Designing a minibinder against PsbP from Gemmata

Target, PsbP: MRTMFTVAALMVFVGTVGADDKKFESKEGKFSVKFPGDEKPKALTPKAGGLDLNITIVEKGKNGFAVIYSDMPADVIKGATPPKLLEGGEKGLVDIFKAKVNKSAETKFKANGKEFPAREIFAEKDSLNLRVTLVLVENRLYQVFVVSEAKDVVTGKEAEDFVKSFELAK

Starting binder: QVKLFIFELAFPEDDPTRKNAKKLYEKYGENITSEEWDEIEKIVIELERGGKKNITLEELEEIVEEVKKRL

In silico complex, binder last:
């Protein structure tokens, strides 16, 4: 281990860029992300929509930043295409959070030399603005989630940097 | 309002604690601070881990009073 740090020090920018002190890694969730601020993430495991949700969330000021994942049953995966699964994930988000979708678009998420089906959603609930990126990886649905009373927060740089920092582990 | 949203995520979708937490928020508003909400959440989670179910608004108000005494 020390030898790798010595090599990194010699090449300050060598392949040890992964030594990012602010990077949160979830081994069970098989993801990493950079939460804004210095607050420790909170882990929650509620049941919703007939699924176990695994939530990692940071509250910074009046804003929330989260990664949620849930594993879908095999019969659900076999019974639908990836676009339909993502549409179902959007419907689940609407039902669970009682939210109204303002914008929803199909997209792709690139990781580990592969492309995964994804969907970017902007929604609102009462006075809250929600930005959610859904990513489907085999049977696992990820939700990269930003919530704020301020619309400019969910469309702003901090939210964008958070969402872009989401990575799948190998 | 983000604090209430996060608090609600800690409980099952159909848990009446969500509805009662909303009523608590409507009653107290900013008179419950962010720190107090965090402590209330911890107490409620521990109660549910201990088998407590269907926490009432009155019980939540008792928890608020206890938290305010501690903080």
């Amino acid at each position: 281990m020390r030898t790798m740090f010595t090599v990194a020090a010699l090449m300050v920018f060598v392949g040890t860029v992964g030594a990012d002190d602010k990077k949160f890694e979830s081994k069970e969730g098989k993801f990493s992300v950079k939460f804004p601020g210095d607050e420790k993430p909170k882990a929650l495991t509620p049941k919703a929509g007939g699924l176990d949700l695994n939530i990692t969330i940071v509250e910074k000021g009046k804003n929330g930043f989260a990664v949620i994942y849930s594993d879908m049953p095999a019969d659900v995966i076999k019974g639908a295409t990836p676009p339909k699964l993502l549409e179902g994930g959007e419907k689940g988000l609407v039902d669970i959070f009682k939210a109204k979708v303002n914008k929803s678009a199909e997209t792709k998420f690139k990781a580990n030399g592969k492309e995964f089906p994804a969907r970017e959603i902007f929604a609102e609930k009462d006075s809250l603005n929600l930005r959610v990126t859904l990513v489907l990886v085999e049977n696992r649905l990820y939700q990269v989630f930003v919530v704020s009373e301020a619309k400019d927060v969910v469309t702003g740089k901090e939210a964008e940097d958070f969402v872009k920092s989401f990575e799948l582990a190998k | 309002q983000v604090k209430l949203f996060i608090f609600e995520l800690a409980f099952p979708e159909d848990d009446p604690t969500r509805k009662n937490a909303k009523k608590l928020y409507e009653k107290y508003g900013e008179n419950i601070t962010s720190e107090e909400w965090d402590e209330i959440e911890k107490i409620v989670i521990e109660l549910e881990r201990g088998g407590k179910k269907n926490i009432t608004l009155e019980e939540l108000e008792e928890i608020v009073e206890e938290v305010k005494k501690r903080l």

All structures and outcomes here were computed by a structure prediction model, not measured in an assay.

1. The first candidate carried I45V, in binder helix 3. The starting design had no reliable placement on the target, so I45 had no assignable partners. Computed binding was essentially unaltered, and the start remained the parent sequence. The smaller valine left the placement unresolved.

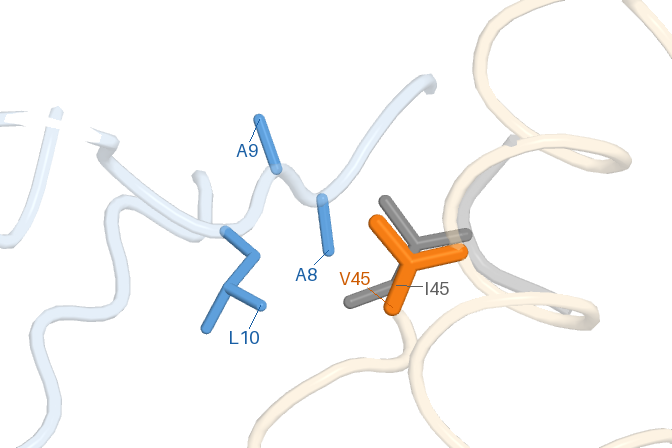
I45V near target A8, A9 and L10, with the old binder laid onto the new pose (old side chain gray, new one orange, target residues blue). These views use one predicted model apiece and draw its polar contacts as dashes; a bond that most other predictions lack is treated as absent in the text.

2. V64L enlarged a helix 4 residue whose contacts were unknown. For this variant, the predicted strength of binding stayed about level, and the replacement was not kept. The model could not place this candidate with confidence either.

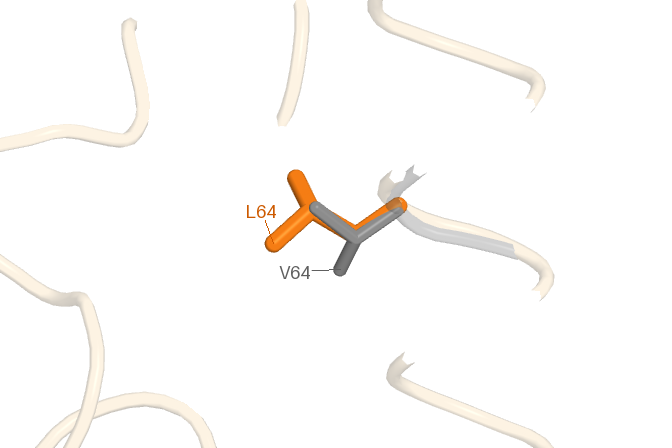
V64L, with the old binder overlaid on the new pose and no target residue close enough to draw.

3. K3D reversed the charge of a helix 1 lysine with no established partner. According to the structural model, it decreased binding, so K3 stayed. A negative charge may have been unwelcome here, but there was no dependable pose to show why.

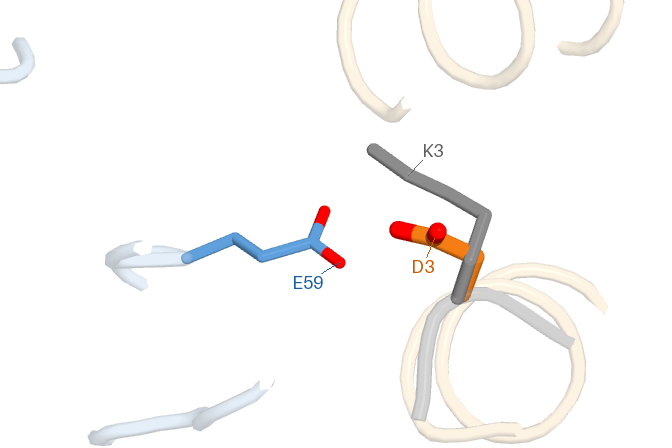
K3D with target E59.

4. L9S put a small polar residue in place of a helix 1 leucine whose contacts were undefined. In terms of predicted binding, it was neither a gain nor a loss, and the parent sequence stood. With the docking uncertain, this said little about leucine's value in a formed interface.

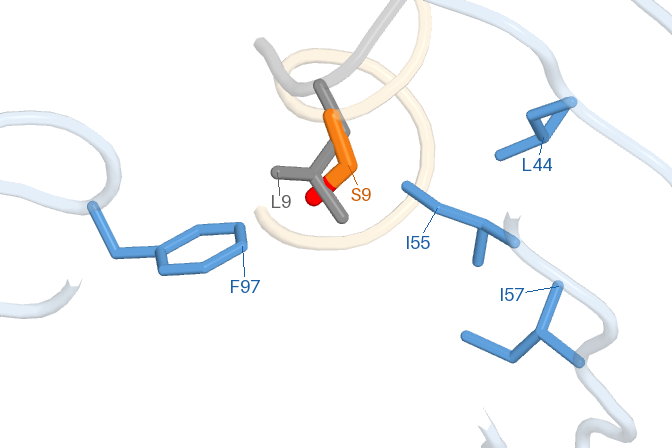
L9S with target L44, I55, I57 and F97.

5. P12Y replaced a proline, also without assignable contacts, in the loop after helix 1. Binding was computed to be weaker, and P12 was retained. No trustworthy pose emerged, but proline restricts the backbone, and its removal may have loosened the loop.

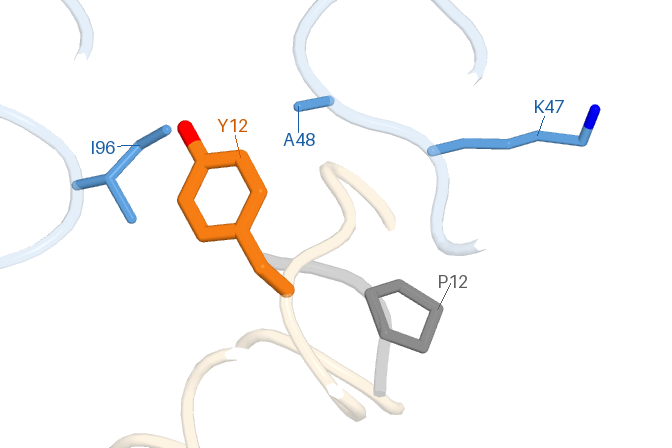
P12Y with target K47, A48 and I96.

6. V2I added one carbon to a helix 1 valine whose partners were unresolved. The modelled strength of binding persisted, and V2 stayed. The replacement was conservative, and the placement remained uncertain.

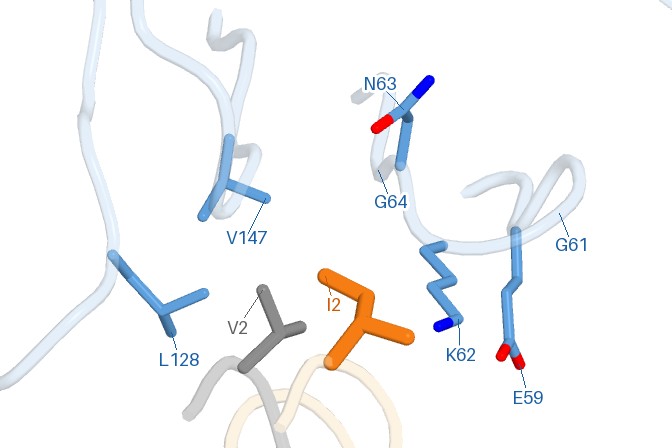
V2I with target E59, K62, N63, L128 and V147.

7. K22N removed a positive charge from helix 2, where the lysine had no known target contact. According to the model, it decreased binding, and it was dropped. There were no reliable contacts to explain this, although asparagine generally supports a helix less well than lysine.

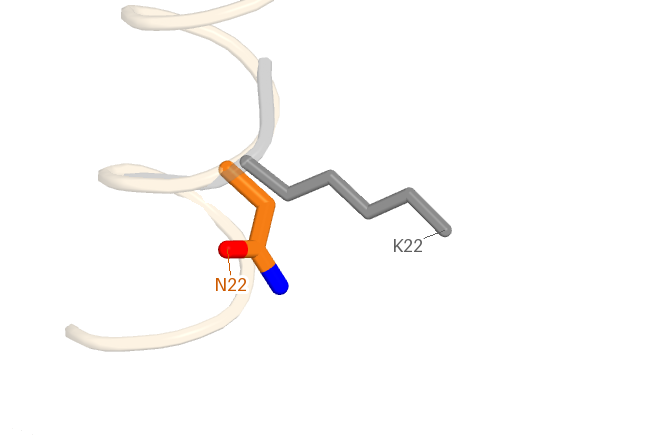
K22N, with the old binder overlaid on the new pose and no target residue in drawing range.

8. Q1M exchanged the polar N-terminal glutamine, which had no defined partners, for methionine. In terms of predicted binding, it was a large improvement, and this candidate became the parent sequence. The binder now took a confident pose, with M1 just grazing target L128 and E149. A flexible nonpolar side chain might suit the neighbourhood of that leucine, but such light contact did not explain the size of the gain.

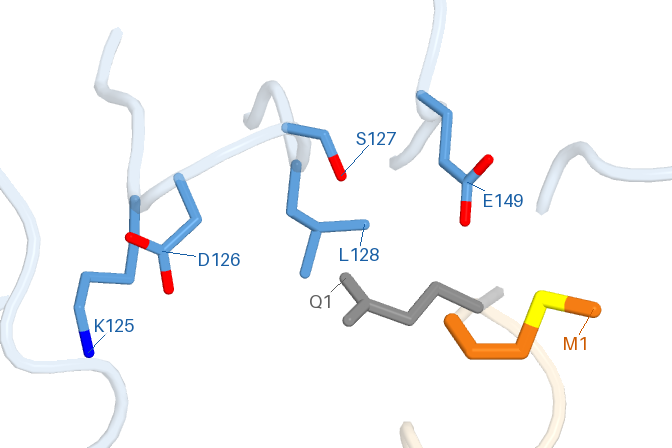
Q1M with target K125, D126, S127, L128 and E149.

9. I45L changed the branching of the helix 3 isoleucine, which rested against target P46. Computed binding was far weaker, so I45 stayed. The leucine reached both L44 and P46 of the target, but binder R49 lost its packing against target K47 and its salt bridge to target D52. The altered shape probably cost more at the nearby arginine than it gained locally. The neutral I45V was no direct comparison, having been tried without a settled pose.

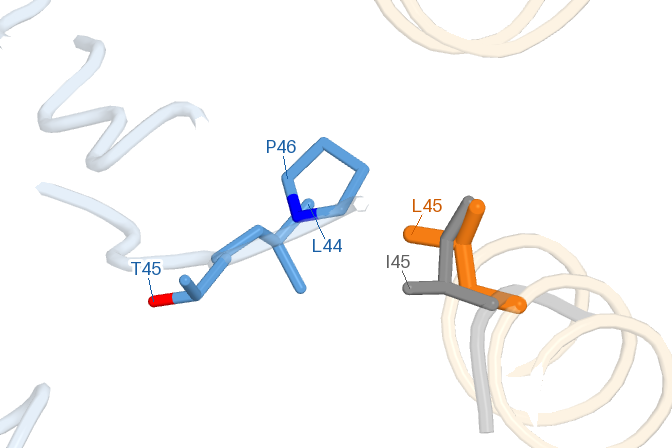
I45L with target L44, T45 and P46.

10. V2Q placed a longer, polar side chain in helix 1, where valine nestled against target E59, K62 and N63. The predicted strength of binding shrank, and the candidate was set aside. Q2 lay against target L128 instead, while binder M1 moved onto target I57 and E59 and formed a backbone-to-backbone hydrogen bond with target K62. Binder I6 lost target I55. A compact, branched hydrophobic residue seemed to seat this end of the helix better, consistent with the earlier tolerance of isoleucine.

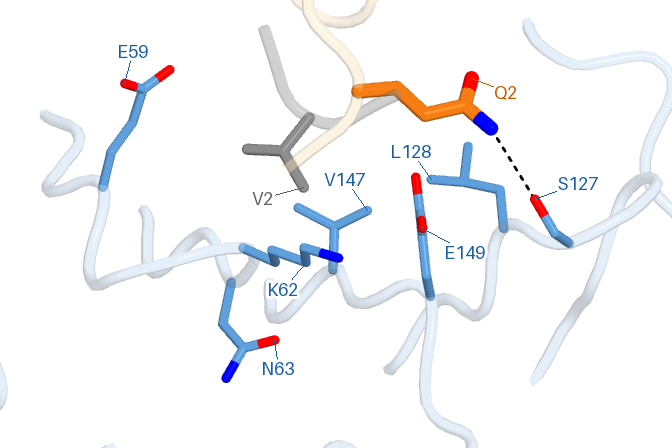
V2Q with target E59, K62, N63, L128 and V147.

11. E13L made a loop position hydrophobic where glutamate had lain against target K98. According to the model, it greatly decreased binding, and E13 was retained. The leucine met target I96 and the pose shifted. Binder M1 gained packing with target D126, L128 and E149, but binder V2, F5 and I6 lost target E59, I57 and L44, respectively. An acid plausibly suited the nearby lysine, whereas leucine may have drawn the loop toward a nonpolar partner and displaced helix 1.

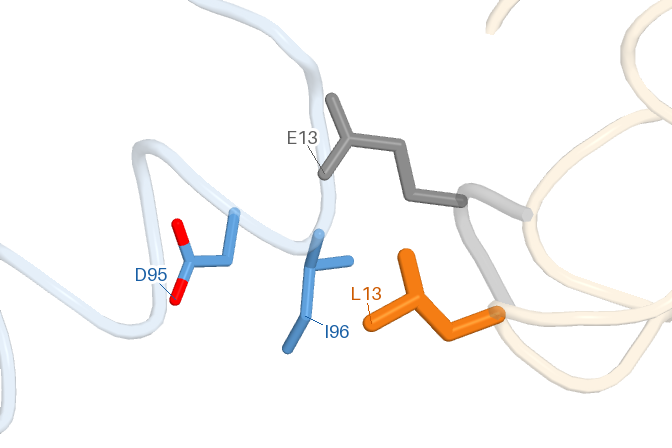
E13L near target D95 and I96, with the old binder overlaid on the new pose.

12. D15S removed the charge from a loop aspartate that had no persistent contact with the target. In modelled binding it was neither a gain nor a loss, and it was not carried forward. Serine also found no steady partner. Binder I45 picked up target L44, apparently to little effect.

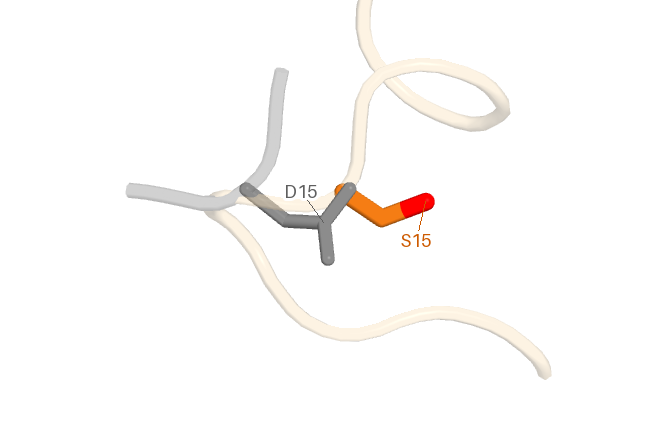
D15S, with no target residue close enough to draw.

13. V2E introduced an acid at the helix 1 valine that touched target E59, K62 and N63. Binding was computed to be weaker, and V2 again stayed. E2 held no lasting contact and the pose shifted. Binder M1 moved onto target I57 and E59, with a backbone hydrogen bond to target G61, while binder D38 lost its packing against target K42. Repulsion from target E59 may have contributed, but since neutral glutamine also fared worse, losing valine's fit was the simpler explanation.

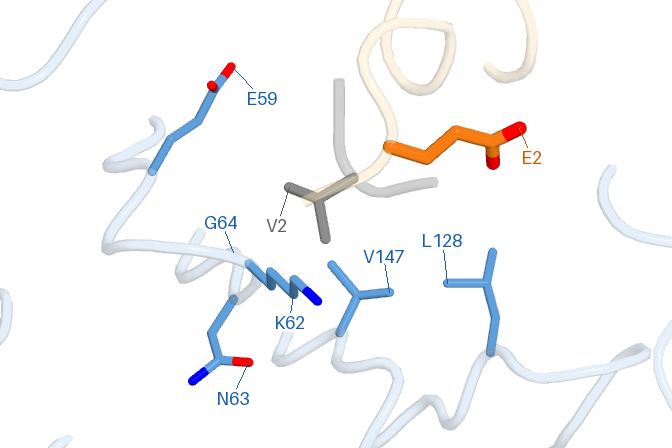
V2E with target E59, K62, N63, G64, L128 and V147.

14. I40L altered a helix 3 residue that made no regular contact with the target. The predicted strength of binding held, and the parent sequence was unchanged. Leucine likewise had no steady partner, although binder I45 gained target L44. This exchange was probably tolerated because position 40, unlike position 45, lay outside the contact surface.

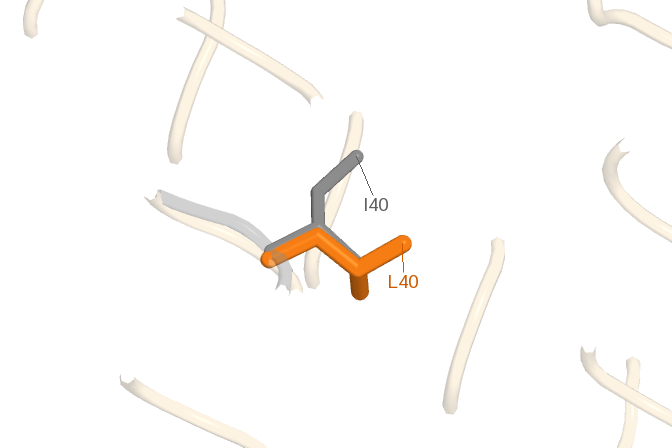
I40L, with the old binder overlaid on the new pose and no target residue near enough to show.

15. E8Y put an aromatic ring in helix 1, where glutamate only brushed target I96, F97 and L128. According to the model, it left binding about the same, so E8 stayed. Tyrosine packed against target F97 and binder E48 gained target P46, while binder L9 lost target I68. These changes may have offset one another.

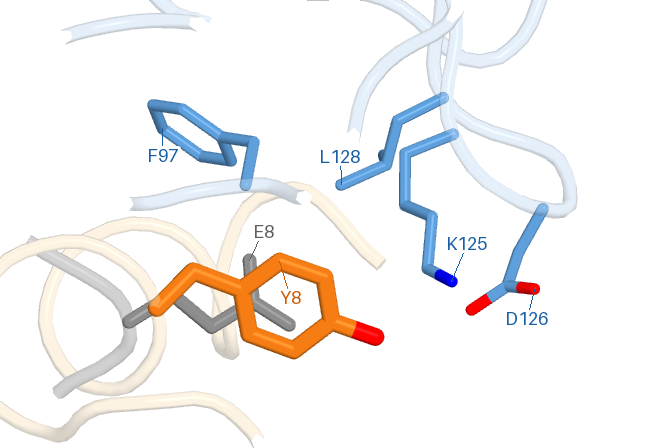
E8Y with target F97, K125, D126 and L128.

16. D15E lengthened by one carbon the loop aspartate that lacked a steady target partner. In terms of predicted binding, it was an improvement, and this candidate became the parent sequence, carrying Q1M+D15E. E15 itself made no lasting contact. Elsewhere, binder E48 and R49 gained packing against target P46 and T45, respectively, and binder L9 lost target I68. The benefit was presumably indirect. Since serine had been neutral, the longer side chain may have adjusted the loop and the seating of helix 3, though the contacts did not establish this.

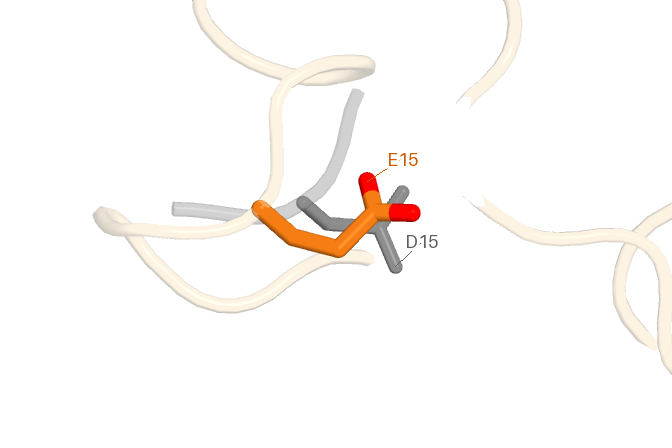
D15E, with no target residue in drawing range.

17. P12G replaced the loop proline, which had no sustained target contact, with flexible glycine. Computed binding was far weaker, and P12 stayed. Glycine lightly touched target P46 and K47 in a shifted pose. Binder M1 gained packing with target L128 and E149, and binder F5 with target L128, but binder V2, F5 and I6 lost target E59, I57 and L44, as with E13L. Together with P12Y, this suggested that proline's rigidity helped to hold helix 1 in position.

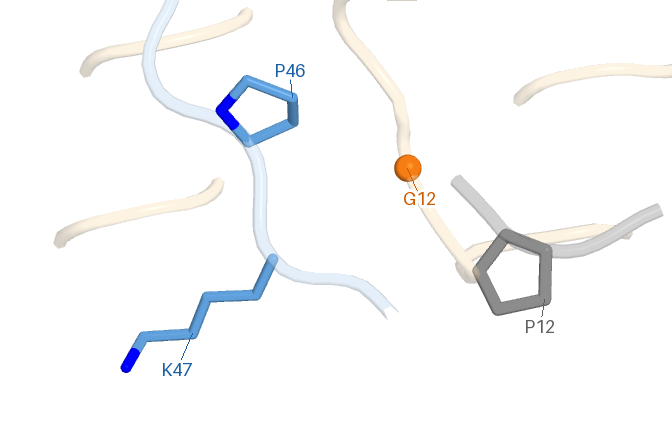
P12G near target P46 and K47, with the old binder overlaid on the new pose.

The best design overall was Q1M+D15E, which had a confidently modelled interface and was predicted to bind far better than the start.

Final binder: MVKLFIFELAFPEDEPTRKNAKKLYEKYGENITSEEWDEIEKIVIELERGGKKNITLEELEEIVEEVKKRL

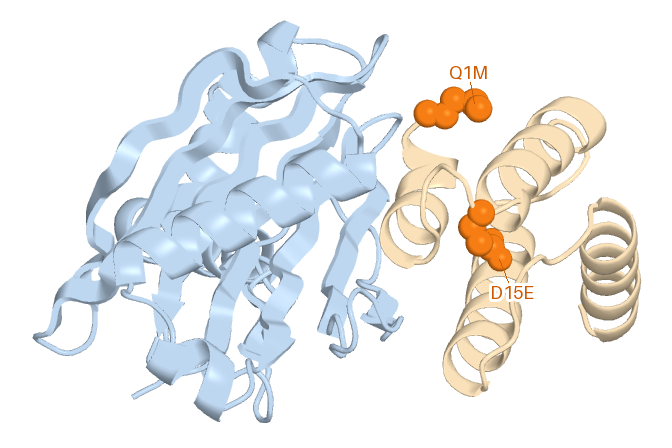
The final complex, with the target pale blue, the binder pale orange and the side chains from Q1M+D15E as orange spheres.

The predictions favored a binder that laid nonpolar side chains from helix 1 across the target's hydrophobic strands and helical F97. Aromatic F5 met target I57, F97, F145 and V147. Aliphatic I6 met target L44 and I55, and L9 met target L53 and F97. At the start of the helix, compact V2 fitted against target E59, K62, N63 and V147, and positive K3 formed a salt bridge with target E59. Methionine was strongly preferred to glutamine at position 1, although its final contact was only a backbone hydrogen bond to target E149.

Helix 3 supplied a second, more charged patch. Beta-branched I45 rested on target P46, E48 and R49 hydrogen-bonded to the target backbone at K47 and T45, and R49 paired with target D52. Binder D38 and E41 both formed salt bridges with target K42. These four charged binder residues, like F5 and I6, were never replaced, so their roles were inferred from the modelled structures.

In the loop after helix 1, the predictions favored proline at 12, glutamate at 13 beside target K98, and glutamate at 15. They disfavored long polar or acidic residues at 2, aspartate at 3, loss of the proline, leucine at 13 or 45, and asparagine at 22, with the results at 3 and 22 obtained without a reliable pose. Above all, they disfavored new local contacts that came at the cost of unseating helix 1 or breaking the salt bridge made by binder R49.